How does a small protein grip a helix on which glutamates flank a narrow nonpolar patch? Burying the patch helps, but pulling water away from the neighbouring carboxylates has a cost. That was the problem posed by this Streptomyces target, an RND efflux pump membrane fusion protein barrel-sandwich domain-containing protein.

Target sequence, possibly a single domain: MGAVYGMLGAVLMGSAAIPAHADGTTPSPSVKDPSTAVPDAEISTGPSASGTIESLTSRSLSFTTEGTITTVKVKAGQKVAKGDVLAQLDSTEAVESKEAAYASYLVACETLEEAESGTESYNKAYASFIKARNAYRKAQRAVDGTKIIAPFAGTVTAVDAEAGQSVARGAAVLTLTDLSALQVSADFTEADVVKLRDGQKATVSFGALNTSVKGTVSSVSPVPVASEGSGSGTGGGMQQSSTQVVRYTVLVSLDSVPATVRAGQVVTVEVQA

Starting design, a 78-residue minibinder: NKYKKQFISLSKQMLKLLKRKVKKFRKKHGDKAAEMAKAMLKIVDDLMDAVDGADNPKAHLKFILKTFRAFIKIIKAA

The two are predicted to dock like this:
Amino acid sequence: MGAVYGMLGAVLMGSAAIPAHADGTTPSPSVKDPSTAVPDAEISTGPSASGTIESLTSRSLSFTTEGTITTVKVKAGQKVAKGDVLAQLDSTEAVESKEAAYASYLVACETLEEAESGTESYNKAYASFIKARNAYRKAQRAVDGTKIIAPFAGTVTAVDAEAGQSVARGAAVLTLTDLSALQVSADFTEADVVKLRDGQKATVSFGALNTSVKGTVSSVSPVPVASEGSGSGTGGGMQQSSTQVVRYTVLVSLDSVPATVRAGQVVTVEVQA
Amino acid sequence: NKYKKQFISLSKQMLKLLKRKVKKFRKKHGDKAAEMAKAMLKIVDDLMDAVDGADNPKAHLKFILKTFRAFIKIIKAA
């Protein structure tokens, strides 16, 4: 057995190895701090409201197959690049299935190459090739499903599983948030909201940082704010019976995001009249 | 395990197909390919002889897969 494998090495010398690529496209961190801007009087000229910073992109990541986690490579608070492997299942069976499917696919490829076009033999070989190709692609997706790969550059904001844990298909394992795609959500009174339109300029003030940035109104809700107990898919029940002032949610996009800004921060939004 | 029989069957299928392709390569290129084809056929025959006796049919199939790809690349480049 060993002599057979050693002879193969001697015959095959001269093949160039196909290098595995390392993705060198890791984004450079932002080195600029736009918070050096001087406050000015423009921030005091129109309707204002308190709001919070929201992330536009936050994704719960899961395995596409069930299994036992072998590693979790990240912690909450850790930054990752697109394509980083964040977690891994035991892939033994998936890899074995893929290897068998690949061998079948290669046999089907070469059998089709030997078959004469325009014959019944060719038609059968072609059908077998398609079937083997599809089975191989399915097996490859099963192997890929044993890894969680970052779909975008961001920060891990939650880790809900650990190595050695058995997880179901689709069970949340971690949450990845893009902290560069932020917006402001602020609730304006009815009296103030009538003065607001999409596209108006706004100033967003970070009281804790004594800093402001420019933004733009991206939407004004046509319906008032539901009670704070209301969630999507709530089973009904009257929530609004109050002496509270009616408010409308206004979304404001940020022209720039200071490096010190975090999702959930409280801000003041002033829209230019 | 449940893949063991499949690995053995695939190993045999691949080696039979590879043997035919090496013989066609030898015939097509004559004396220029004779020494290389002889070495290739010896490797194919030795791998075939080991299929049924392999302690680890998965590892044997992986080696056959590597051999198959390398030989097909050589044959098609000629």

The structures and every shift in binding below came from computation, not experiment. In each round, a script mutated the current lead, meaning the best design up to that point.

## Round 1: K62->L

K62->L, in binder helix 3, outperformed the starting design in silico. The lysine had packed against target E99 and formed a salt bridge with it, whereas leucine kept only the packing. The binder also lost contacts with target V4 and Y5, so the contacts alone did not explain the gain. The mutation was carried forward.

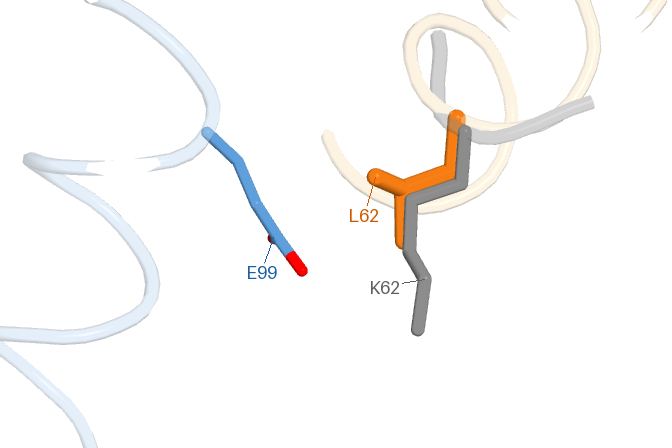
K62->L beside target E99, with the old side chain in gray, the new one in orange and target residues in blue. The close-ups each come from a single predicted structure, whose polar contacts are dashed; the text goes by what most predictions agree on, which may be fewer bonds.

## Round 2: M14->L

Computed binding went down with M14->L in helix 1. Methionine had spanned target A103, L106 and V107, while leucine reached only V107, and binder L17, F68 and R69 also lost packing on this patch. The longer, unbranched methionine probably fitted a surface that leucine could not follow, and it stayed.

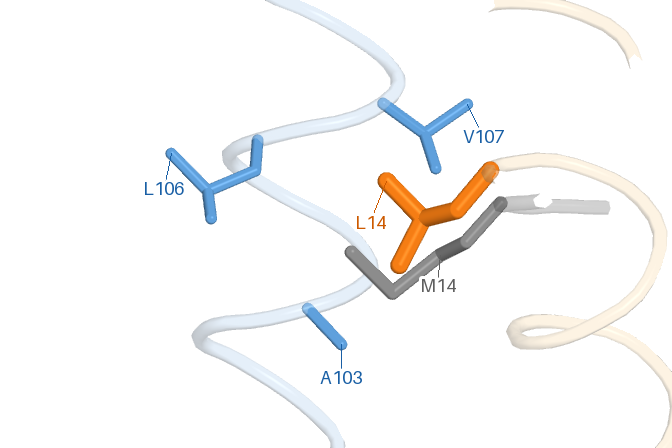
M14->L with target A103, L106 and V107.

## Round 3: Y3->R

With Y3->R, near the start of helix 1, computed binding went up. Tyrosine had hydrogen-bonded to target E93 and rested against it. Arginine formed a salt bridge with E93 and lay along E96 and S97, so its charge and reach seemed to suit this acidic end of the site. This variant became the current lead.

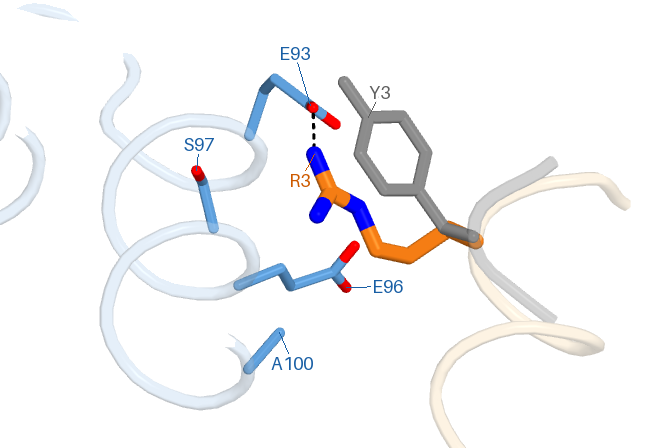
Y3->R with target E93, E96, S97 and A100.

## Round 4: L10->A

The helix 1 mutation L10->A underperformed badly in silico and was dropped. Leucine had covered target A100, A103 and S104, but alanine only grazed A103, and binder Q6 lost its contact with A100. Such small target residues likely need a sizeable partner to fill the space above them.

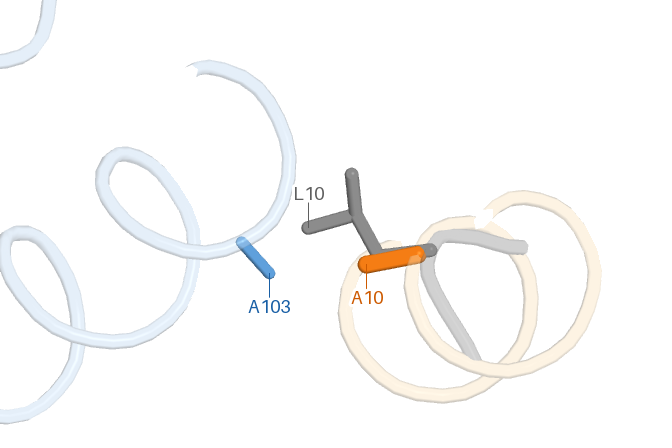
L10->A near target A103, with the old binder superimposed on the new pose.

## Round 5: L62->F/K76->E

L62->F/K76->E, both in helix 3, sent computed binding sharply down. F62 touched target E96 as well as E99, but the binder shifted and its R3 and Q6 lost packing. At position 76, salt bridges to target E110 and E113 gave way to no lasting contact. Charge repulsion and the bulkier ring were both plausible causes, which this pairing could not separate. Neither mutation was kept.

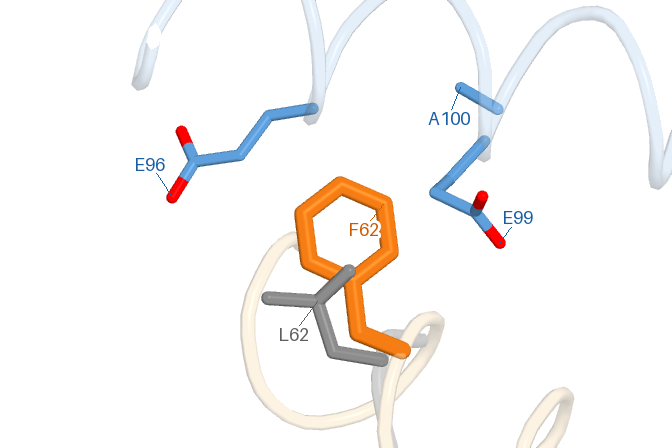
L62->F with target E96, E99 and A100, with the old binder superimposed on the new pose.

## Round 6: K21->N/I72->N

K21->N/I72->N, in helices 1 and 3, underperformed the current lead in silico by a wide margin. K21 had formed salt bridges with target E110, E113 and E114 and a hydrogen bond to the E110 backbone, while I72 had packed against E110. Short, neutral asparagines would be expected to serve poorly in both roles. The variant could not be placed reliably on the target, however, so its contacts were unknown and neither mutation could be singled out. It was discarded.

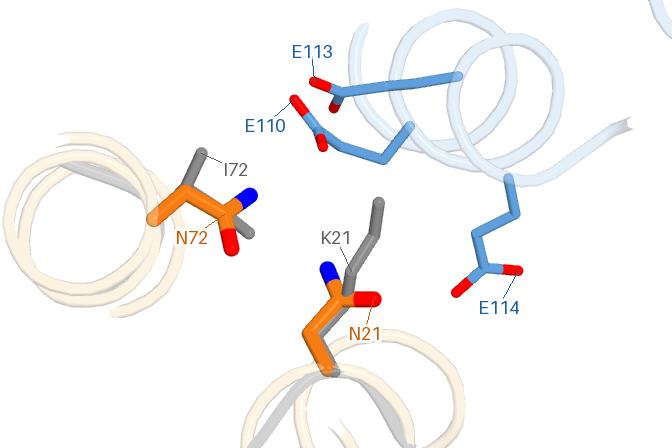
K21->N/I72->N overlaid on the earlier design's pose, with target E110, E113 and E114.

## Round 7: F7->Y

Adding a hydroxyl through F7->Y in helix 1 brought computed binding down. Phenylalanine had rested on target E96, which tyrosine hardly reached. Binder R3 gained a hydrogen bond to target S97, but both R3 and Q6 lost packing. Accommodating the hydroxyl may have disturbed this end of the helix, and F7 was retained.

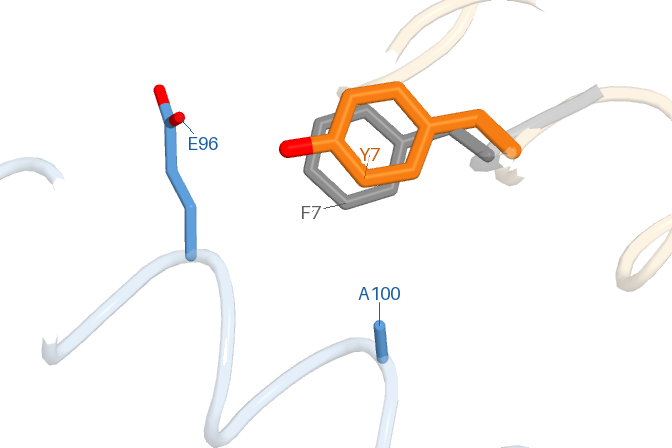
F7->Y with target E96 and A100.

## Round 8: L17->M

L17->M in helix 1 left computed binding about where it was. Methionine kept leucine's contacts with target V107 and E110 and added T111, while binder K21 lost its salt bridge to E113 and its hydrogen bond to the E110 backbone. Gains and losses may have cancelled, and the current lead kept L17.

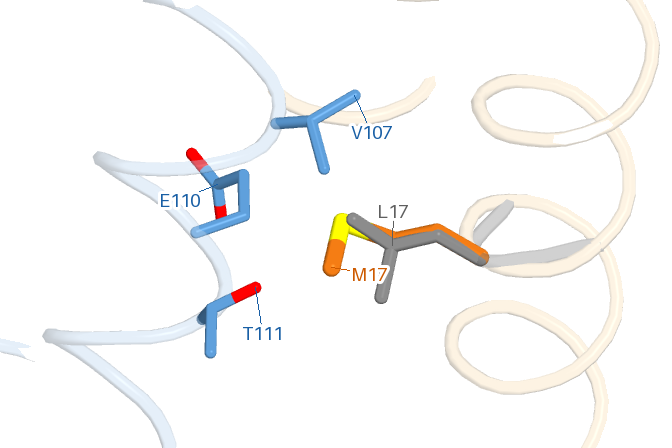
L17->M with target V107, E110 and T111, with the old binder superimposed on the new pose.

## Round 9: R69->Y

Computed binding went down steeply with R69->Y in helix 3. Arginine had hydrogen-bonded to target Y102 and packed against Y102 and L106, whereas tyrosine found no stable partner. A flexible chain ending in hydrogen-bond donors apparently suited this spot better than a rigid ring, so R69 stayed.

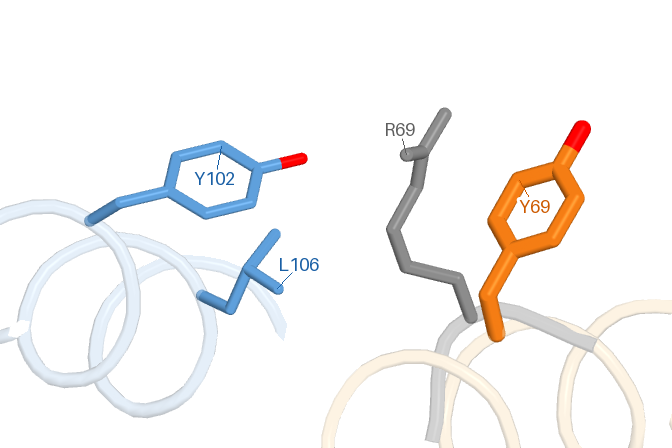
R69->Y with target Y102 and L106.

## Round 10: K58->R/K76->R

K58->R/K76->R, at opposite ends of helix 3, outperformed the current lead in silico. Position 58 still packed on target E96, but its salt bridge moved from E96 to E99. Position 76 kept its bridge to target E110 and lost the one to E113. Arginine's broad guanidinium group may have paired better with the carboxylates, though neither mutation could be credited alone. Both were carried forward.

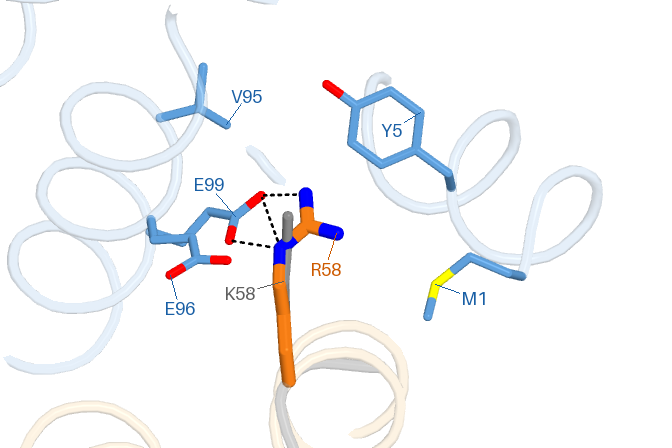
K58->R with target M1, Y5, V95, E96 and E99, with the old binder superimposed on the new pose.

## Round 11: K66->Y

In silico, the helix 3 mutation K66->Y roughly matched the current lead and was not adopted. Neither lysine nor tyrosine made persistent contact with the target, which probably explained why so different a side chain mattered so little.

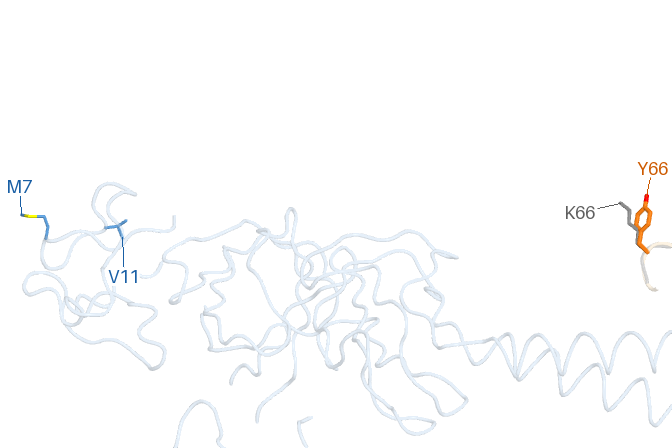
K66->Y with target M7 and V11.

## Round 12: R3->Y/R69->Y

R3->Y/R69->Y, in helices 1 and 3, heavily underperformed in silico and was set aside. Y3 packed along target E93, E96 and S97 but lacked arginine's salt bridge, and Y69 again failed to engage target Y102 and L106. The binder shifted, gaining contacts near its N-terminus and losing some at target E110. Rounds 3 and 9 had favored arginine at each position separately, so both mutations probably contributed.

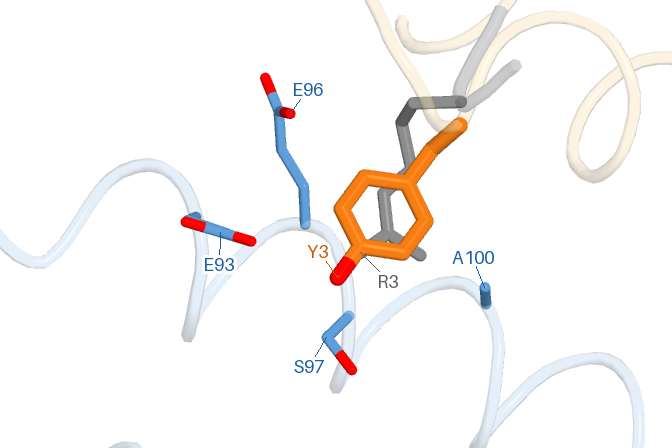
R3->Y with target E93, E96, S97 and A100.

## Round 13: K21->R

Computed binding held roughly steady with K21->R in helix 1. Arginine kept a salt bridge to target E110 and packing on E114, but gave up the rest of lysine's network. A positive charge near these glutamates may have mattered more than the exact pairing. K21 remained in the current lead.

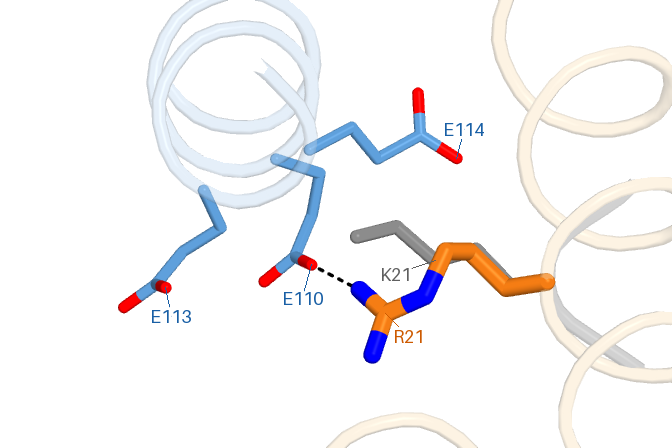
K21->R with target E110, E113 and E114.

## Round 14: R58->D

The charge reversal R58->D in helix 3 underperformed in silico and was not kept. Arginine had packed on target E96 and paired with E99. Aspartate put a negative charge close to both, likely adding repulsion to the loss of those contacts.

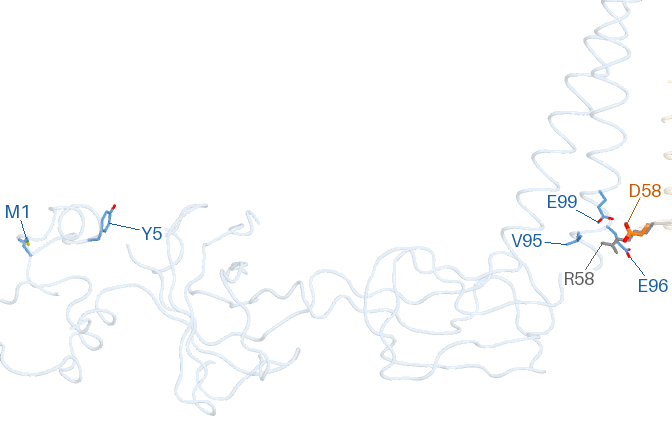
R58->D with target M1, Y5, V95, E96 and E99.

## Round 15: N56->Y

N56->Y, in the loop before helix 3, made no clear difference to computed binding. Neither residue engaged the target consistently, so the added ring apparently had nothing to grip. The current lead was unchanged.

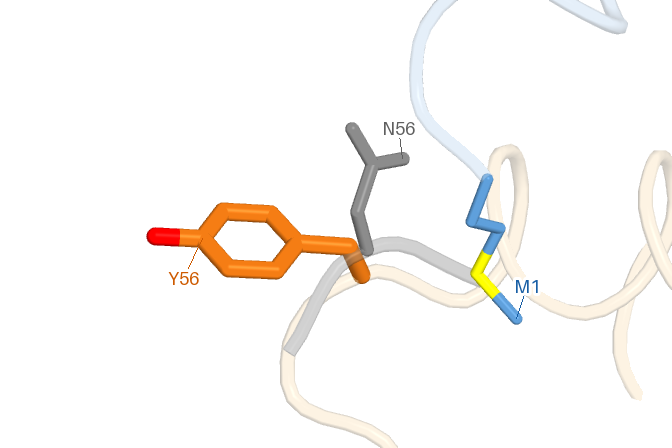
N56->Y with target M1.

## Round 16: L61->I/L62->Y

With L61->I/L62->Y in helix 3, computed binding went down. L61 had packed on target A103, which isoleucine merely brushed, and Y62 lost leucine's contact with target E99. Binder R69 also stopped packing on target Y102. Contacts gained by binder F7 and R58 apparently did not compensate. Either mutation could have been responsible, and both were rejected.

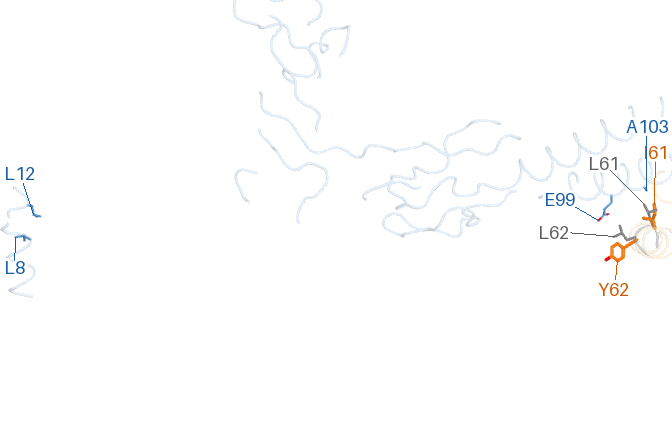
L61->I/L62->Y with target L8, L12, E99 and A103.

## What the predictions favored

The best design overall came from round 10. It carried Y3->R/K58->R/K62->L/K76->R and far outperformed the start in silico, with a confidently modelled interface.

Final sequence: NKRKKQFISLSKQMLKLLKRKVKKFRKKHGDKAAEMAKAMLKIVDDLMDAVDGADNPRAHLLFILKTFRAFIKIIRAA

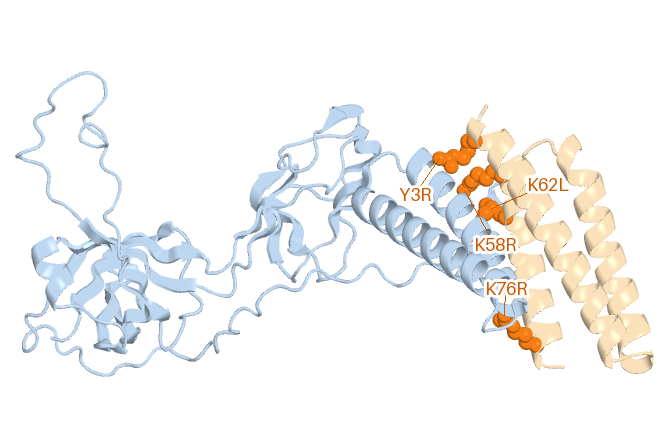
The final complex, with the target in pale blue, the binder in pale orange and side chains that differ from the start as orange spheres.

The predictions favored binder helices 1 and 3 lying along the target from E93 to E114. In the middle, binder L10, M14, L17, L61, L65 and F68 covered the patch around target A103, L106 and V107. Shape appeared to count here: position 10 needed more bulk than alanine, position 14 preferred methionine to leucine, and position 17 accepted either of those two. Alongside them, binder F7, L62 and I72 rested on glutamate side chains, and R69 held target Y102 and L106.

Around that core, the predictions favored long, positive side chains: binder R3 facing E93, R58 facing E96 and E99, and R20, K21 and R76 facing the cluster of E110, E113 and E114, with arginine also tolerated at 21. Position 62 was the exception, where leucine did better than a salt-bridging lysine.

The single changes to avoid, by these predictions, were a shrunken residue at 10, leucine at 14, an acid at 58, and tyrosine at 3, 7 or 69. An acid at 76, aromatics at 62, isoleucine at 61 and asparagines at 21 and 72 were also suspect, though they were only tested in pairs.